A binder for this site on the DUF5615 domain-containing protein from Kosakonia has a mixed surface to deal with. Leucines on a short helical segment sit beside a set of strands where greasy side chains mingle with arginines and acidic residues. The problem is to cover the nonpolar parts without leaving the nearby charges cut off from both water and partners.

Target sequence: MTSNKRWLSFILAEEGTFDALLCKFERAFQQPLICRDDKGRYIARAVCQDFEIQVIDKQDRLSELLCDEHYVLDVIIASDDHFNEAFEARIKALLSDHAIQWTRRRWAPHSLS

Starting design, a 63-residue helical minibinder: SPVSKKEVKKARKKGFDFADVRLAYYHGDRKTLRRLVKDMVEKMRKMGVSEAVIRGLIEIANR

Co-folded model of the target and the binder:
């Protein structure tokens, strides 16, 4: 059976260190984030009850082409139960409740239809 | 990698944004990554972007 993996991505507007940002996410999602070096970039991951998240550092130590000016949050779902506006609104509210700022969001690989 | 910050900034000033390449790469979306890089490289060669940037993108697409 083919996995129907989707990402709800937020381009974050948070300043400060990666570690400080991870503390905010641990409080928001009530899960420890496990930080690992992923091919020269730090990515912190947590498994929630029915989705995963990863928080991506903006610095890539192996390639300037992969560096970004902003941290990123990916919310990762494996079923279409959360591929809807209600789930997106739930995540937005959670970020707002914990003062986590963002400027853009998008679904991948496909937008909501 | 021989790609410098200065070369990346020059490419960005010419209108090239690498955010979608980065997301496709970290999502493991190889099909999207290869398509994005192919399209970007074609435009970059026409606009005189440095060969170091072009080679770096191709390398990322082939990882």
């Amino acid at each position: 059976m083919t996995s129907n993996k989707r990402w709800l991505s937020f381009i974050l507007a948070e300043e400060g260190t990666f570690d400080a940002l991870l503390c905010k996410f641990e409080r928001a999602f009530q899960q420890p984030l496990i930080c690992r070096d992923d091919k020269g970039r730090y990515i912190a991951r947590a498994v929630c009850q029915d989705f995963e998240i990863q928080v991506i550092d903006k610095q890539d130590r192996l390639s300037e082409l992969l560096c970004d000016e902003h941290y990123v949050l990916d919310v990762i779902i494996a079923s279409d139960d959360h591929f809807n506006e209600a789930f997106e609104a739930r995540i937005k509210a959670l970020l707002s409740d914990h003062a986590i700022q963002w400027t853009r969001r998008r679904w991948a690989p496909h937008s909501l239809s | 990698s021989p790609v410098s910050k200065k070369e990346v900034k020059k490419a960005r000033k010419k209108g090239f944004d690498f955010a979608d390449v980065r997301l496709a790469y970290y999502h493991g979306d190889r099909k999207t990554l290869r398509r994005l890089v192919k399209d970007m490289v074609e435009k970059m060669r026409k606009m005189g972007v440095s060969e170091a940037v072009i080679r770096g993108l191709i390398e990322i697409a082939n990882r």

All the structures and outcomes here are model predictions, and none comes from an experiment.

At the start, the binder's Val3, Val8, Phe18, Tyr25, Leu57 and Ile60 gather around target Leu65 and Leu66, while its second helix reaches across the strands. Each trial mutates the template, meaning the best design so far, and is judged against it.

## Trial 1: S4P

With S4P, the design underperforms in silico. Binder Ser4, in the loop before the first helix, only grazes target Glu64, and proline makes no lasting contact. So small a change at the interface explains little, though proline may restrict the backbone unfavorably.

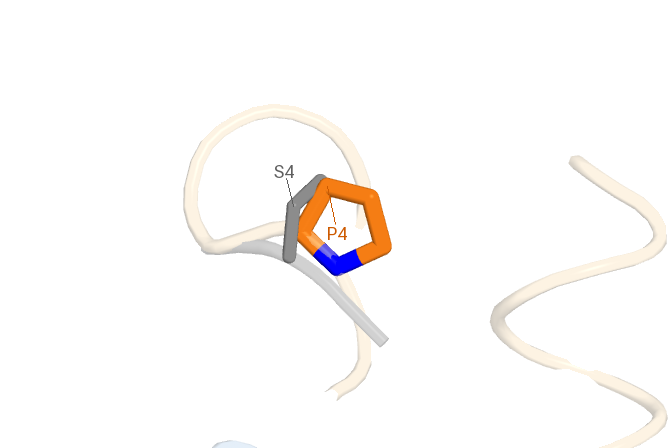
S4P, with the old side chain gray and the new one orange; target residues, blue in these close-ups, are too distant to appear here. In every panel, a dashed line is a polar contact in that particular model; the description keeps to bonds found in a majority of the models.

## Trial 2: S1A

S1A leaves the predicted chance of binding about the same. Neither serine nor alanine at the binder's tip stays in touch with the target, and the template keeps Ser1.

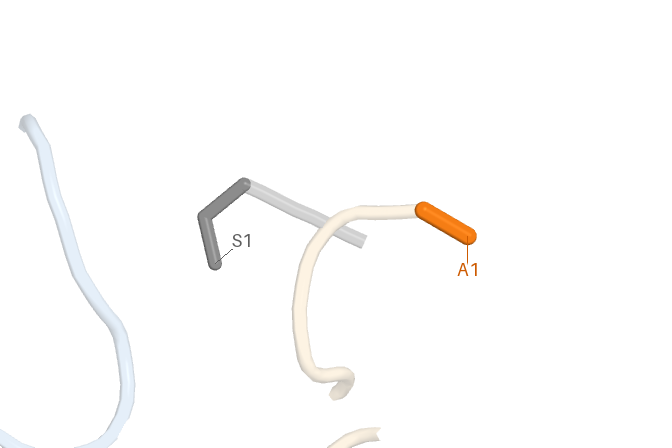
S1A, with the old binder laid onto the new pose and no target residue near enough to draw.

## Trial 3: E42K

The charge reversal E42K performs on a par with the template in silico. This third-helix position engages the target in neither form. Elsewhere, binder Arg12 loses its hydrogen bond to the backbone of target Cys67, at no evident cost. The mutation is not kept.

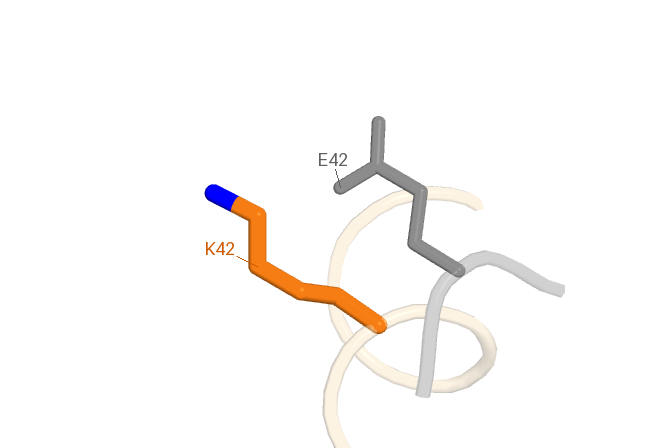
E42K, with no target residue within drawing range.

## Trial 4: Y26E

By the model, Y26E makes the design less likely to bind. Tyr26, on the binder's second helix, lies against target Arg41 and hydrogen-bonds to it. Glutamate might seem a natural partner for arginine, but its placement is too uncertain to read contacts from. Losing the ring's packing surface is one possible cause.

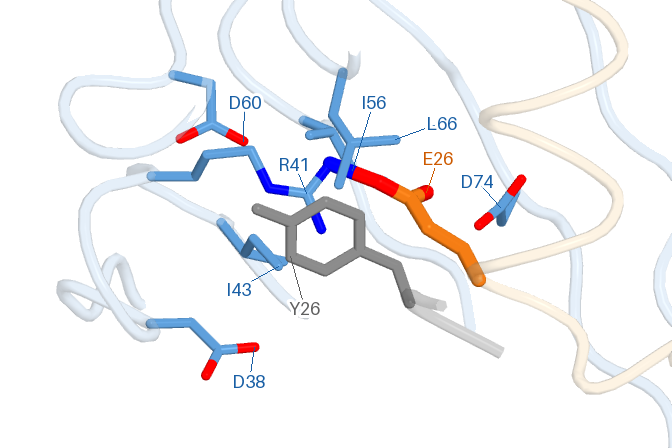
Y26E among target residues including Arg41, Ile43, Ile56 and Asp60.

## Trial 5: R30K

R30K makes no appreciable difference in silico. It preserves the positive charge at a third-helix position where neither side chain has a lasting target contact. The starting design remains the template.

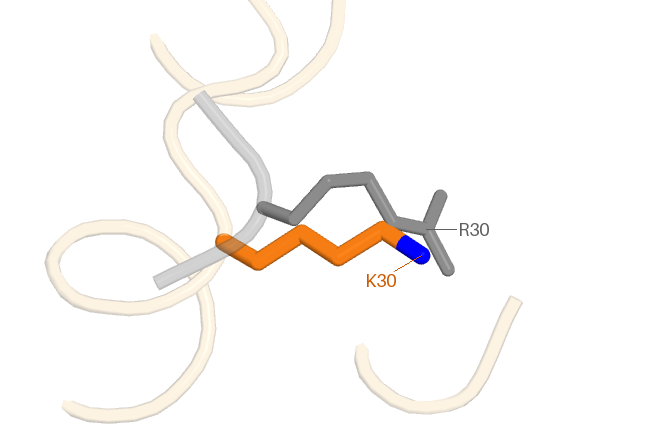
R30K, too far from the target for any of its residues to be shown.

## Trial 6: R22M

R22M outperforms the template in silico and is carried forward. On the second helix, Arg22 rests against target Leu66 and Asp68, forming a salt bridge with the latter. Methionine gives up the bridge, keeps Leu66 and adds packing against target Arg41. A flexible nonpolar chain may suit the space between a leucine and an arginine's hydrocarbon stem.

Neighboring changes could also matter. Binder Arg12 now meets target Glu69, binder Asp17 pairs with target Arg104 while nearing the like-charged Asp68, and binder Tyr26 loses its hydrogen bond to Arg41.

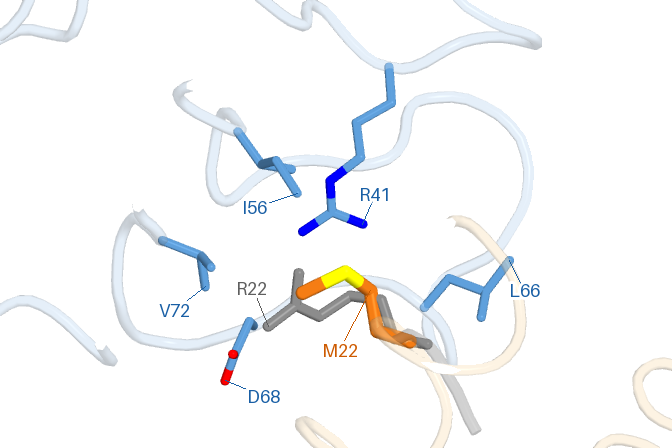
R22M with target Arg41, Ile56, Leu66, Asp68 and Val72.

## Trial 7: Y26I

With Y26I, the model finds the design more likely to bind, and it becomes the template. Just before the mutation, Tyr26 touches target Arg41 and Ile43 and hydrogen-bonds to target Asp60. Isoleucine retains Arg41 and trades the others for target Ile56. Binder Met22 also gains contact with target Asp68, while binder Asp17 loses its salt bridge. Taken with the glutamate result, this suggests that position 26 benefits more from compact nonpolar packing than from polar bonding.

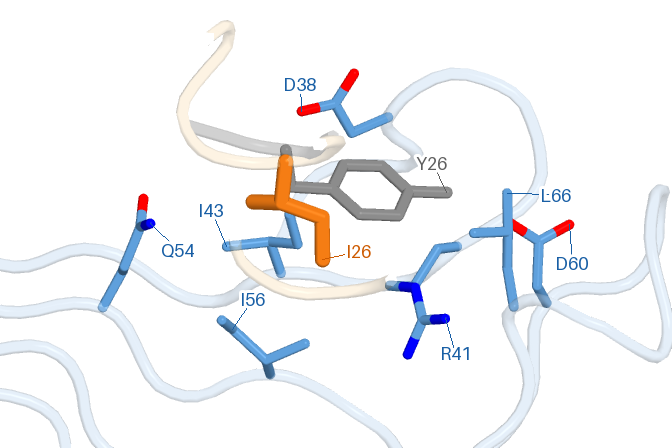
Y26I and nearby target residues, including Arg41, Ile43, Ile56 and Asp60.

## Trial 8: R12H

R12H underperforms in silico and is dropped. From the first helix, Arg12 hydrogen-bonds to the backbone of target Cys67 and leans on Glu69. The shorter histidine bonds to Glu69 instead.

Farther off, binder Met22 comes away from target Leu66 and Asp68, and binder His27 stops packing against target Asp74. New contacts from binder Asp17 and Leu23, to target Arg104 and Val72 respectively, apparently do not compensate. Since the Cys67 bond vanishes harmlessly in trial 3, the wider loosening may be the better explanation.

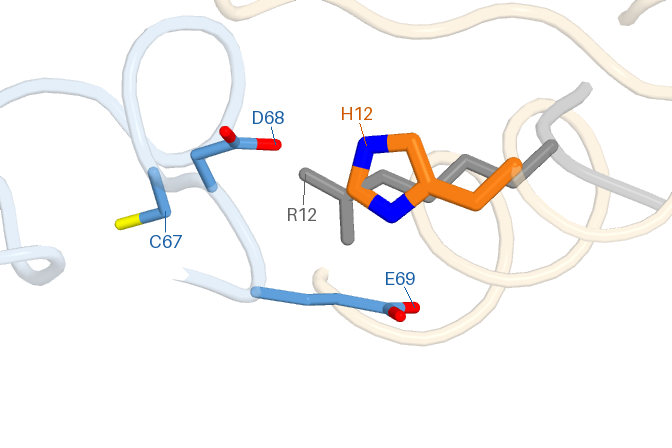
R12H beside target Cys67, Asp68 and Glu69.

## Trial 9: R12M and L57I

Together, R12M and L57I leave the design far less likely to bind, by the model. Met12 holds neither of arginine's contacts with target Cys67 and Glu69, whereas Ile57, on the fourth helix, touches target Leu65 as leucine does. Binder Val8 loses target Glu64, and Met22 again loses Leu66 and Asp68. The resemblance to trial 8 points toward position 12, but the two mutations cannot be separated, and neither is kept.

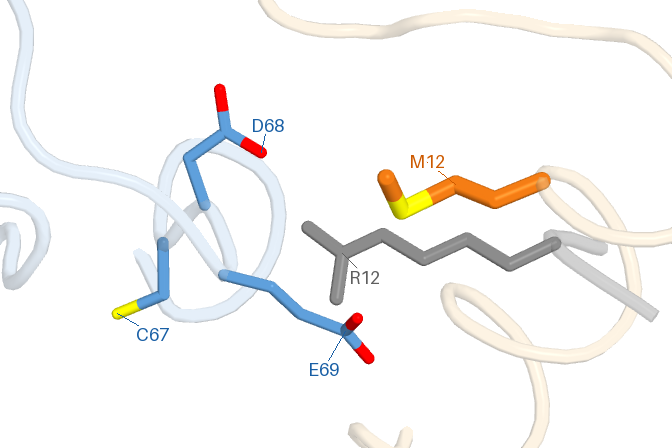
R12M beside target Cys67, Asp68 and Glu69.

## Trial 10: K13R and A19H

The pair K13R and A19H outperforms in silico, and both enter the template. Position 13, on the first helix, has no persistent target contact before or after. On the second helix, Ala19 only brushes target Asp68 and Arg104, while histidine reaches target Ile11 and Asp68 and hydrogen-bonds to the aspartate.

The gain comes although binder Asp20 loses a salt bridge to target Arg104 and binder Leu23 loses contact with target Arg106. Filling the space at position 19 is a plausible cause, but this trial does not isolate it.

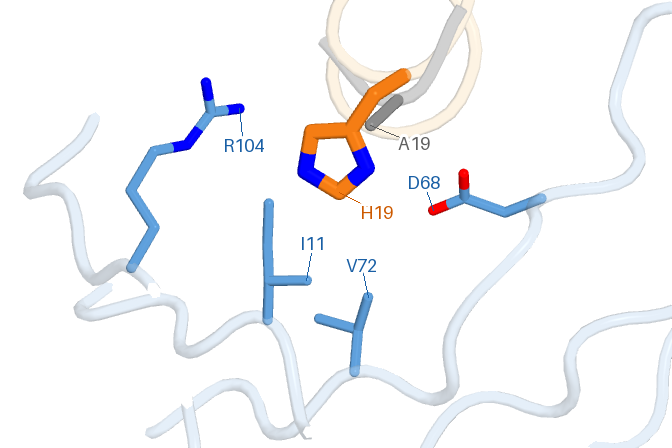
A19H with target Ile11, Asp68, Val72 and Arg104.

## Trial 11: S4V

S4V underperforms by a wide margin in silico, so Ser4 stays. Valine swaps serine's glancing contact with target Glu64 for an equally faint one with Leu65, and neighboring binder Val3 loses its hold on that leucine. Serine often caps the start of a helix with its hydroxyl, which both valine and proline lack. A role in shaping this loop would therefore fit both results.

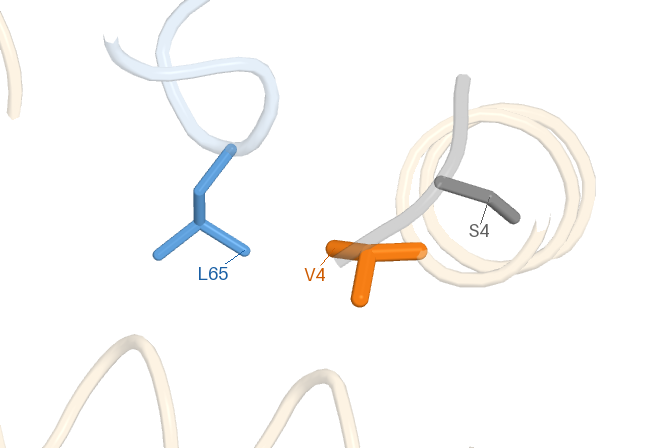
S4V near target Leu65, with the old binder laid onto the new pose.

## Trial 12: H27A and L57Y

The model rates a design carrying H27A and L57Y as much less likely to bind. His27, on the second helix, sits against target Trp7 and Asp74 and hydrogen-bonds to the latter, and alanine forfeits all of this. Tyr57 keeps leucine's contact with target Leu65 and adds a hydrogen bond to its backbone. Meanwhile binder His19 gains target Val72, and binder Met22 loses target Leu66. The missing histidine, the bulkier tyrosine or both could be responsible, and both mutations are discarded.

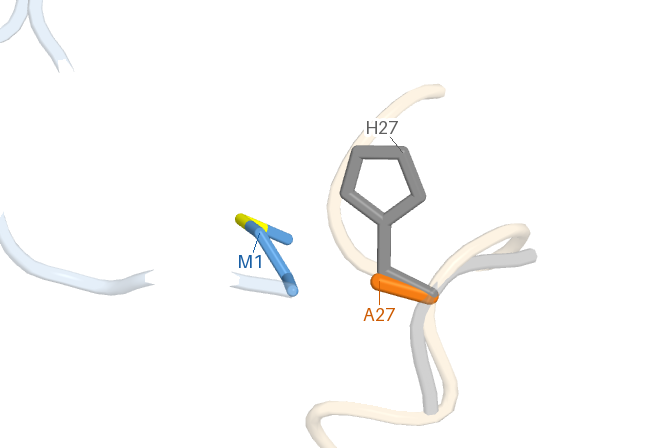
H27A with target Met1, the old binder laid onto the new pose.

## Trial 13: H19R

H19R makes binding more likely, by the model, and joins the template. Arginine preserves histidine's packing against target Ile11 and Asp68 and replaces the hydrogen bond to Asp68 with a salt bridge. It also brings a positive charge close to target Arg104, but the pairing with the aspartate appears to outweigh that repulsion.

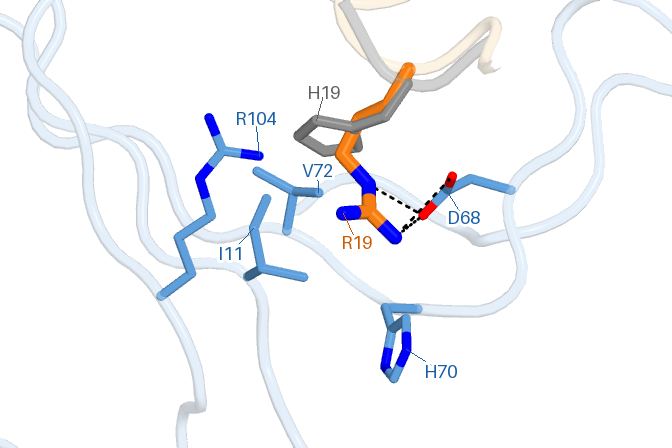
H19R with target Ile11, Asp68, His70, Val72 and Arg104.

## Trial 14: Y25W

In silico, Y25W underperforms the template, which keeps its tyrosine. Either ring at this second-helix position lies against target Leu66, so the contacts do not account for the difference.

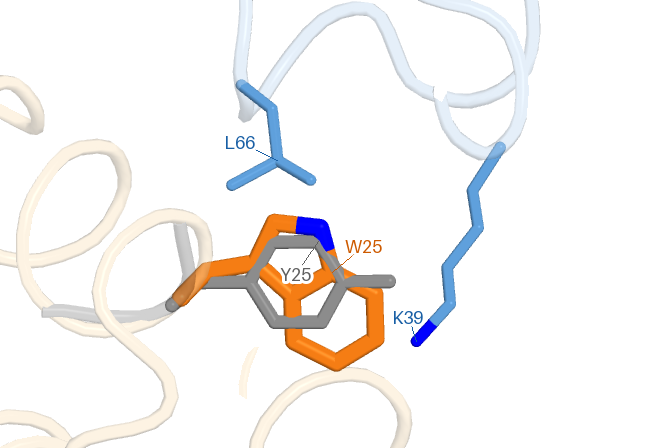
Y25W next to target Lys39 and Leu66.

## Trial 15: L23Y

L23Y underperforms heavily in silico and is set aside. Leu23, on the second helix, rests on target Arg106 in the template. Tyrosine instead presses against target Trp7 and Asp74, hydrogen-bonding to both and to Ser9. Binder Arg19 and His27 lose their packing against target Asp68 and Asp74 respectively, although binder Asp17 does move clear of Asp68's like charge. The larger ring may displace its neighbors, a reminder that added hydrogen bonds need not improve a design.

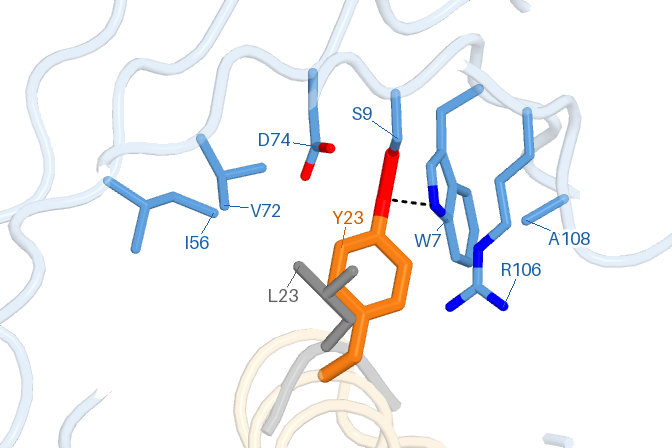
L23Y among target residues including Trp7, Ser9, Asp74 and Arg106.

## Trial 16: R19E

After R19E, the design is less likely to bind, by the model, so Arg19 remains. Glutamate still touches target Ile11 and Asp68, but the charge relationships flip: it pairs with Arg104 and sits near the like-charged Asp68. Added salt bridges from binder Arg12 to target Glu69 and from binder Asp20 to Arg104 do not rescue it. Across the variants at position 19, complementing Asp68 seems to matter more than complementing Arg104.

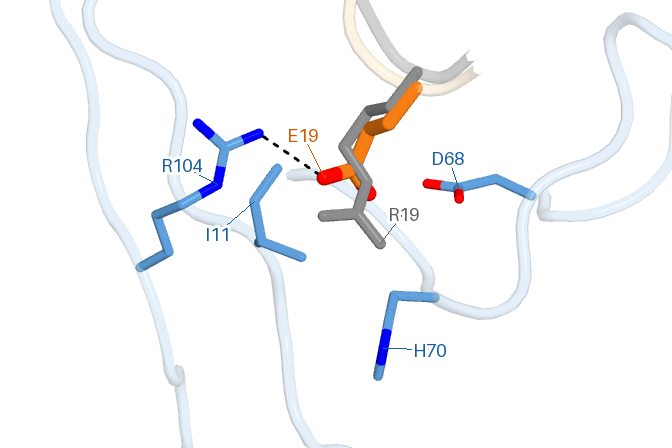
R19E with target Ile11, Asp68, His70 and Arg104.

## The resulting design

The best design overall comes from trial 13 and carries K13R, A19R (by way of histidine), R22M and Y26I. It far outperforms the starting design in silico, and its interface is predicted with confidence.

Final sequence: SPVSKKEVKKARRKGFDFRDVMLAYIHGDRKTLRRLVKDMVEKMRKMGVSEAVIRGLIEIANR

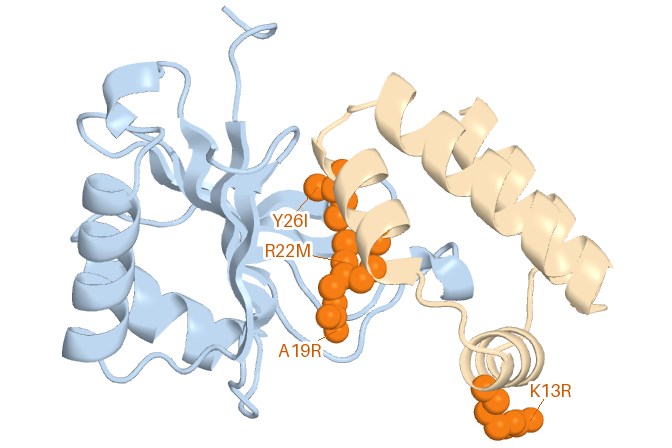
The whole final complex, with the target pale blue, the binder pale orange and side chains that differ from the start as orange spheres.

## What this target wants

The predictions favor a nonpolar cradle for target Leu65 and Leu66, supplied here by binder Val3, Val8, Phe18, Met22, Tyr25, Leu57 and Ile60, though several of these go untested. The clearest gains lie on the binder's second helix: a long, positive side chain at 19 to pair with target Asp68, a flexible nonpolar one at 22, and a compact hydrophobic one at 26 against target Arg41 and Ile56.

They also favor keeping the binder's Ser4, its far-reaching Arg12 and its modestly sized Leu23. Binder His27, bonded to target Asp74, looks worth preserving too, although it is only changed as part of a pair. The substitutions to avoid are glutamate at 19 or 26, proline or valine at 4, histidine at 12, and bulkier aromatics at 23 or 25. The changes tried away from the interface, at 1, 30 and 42, bring no predicted benefit.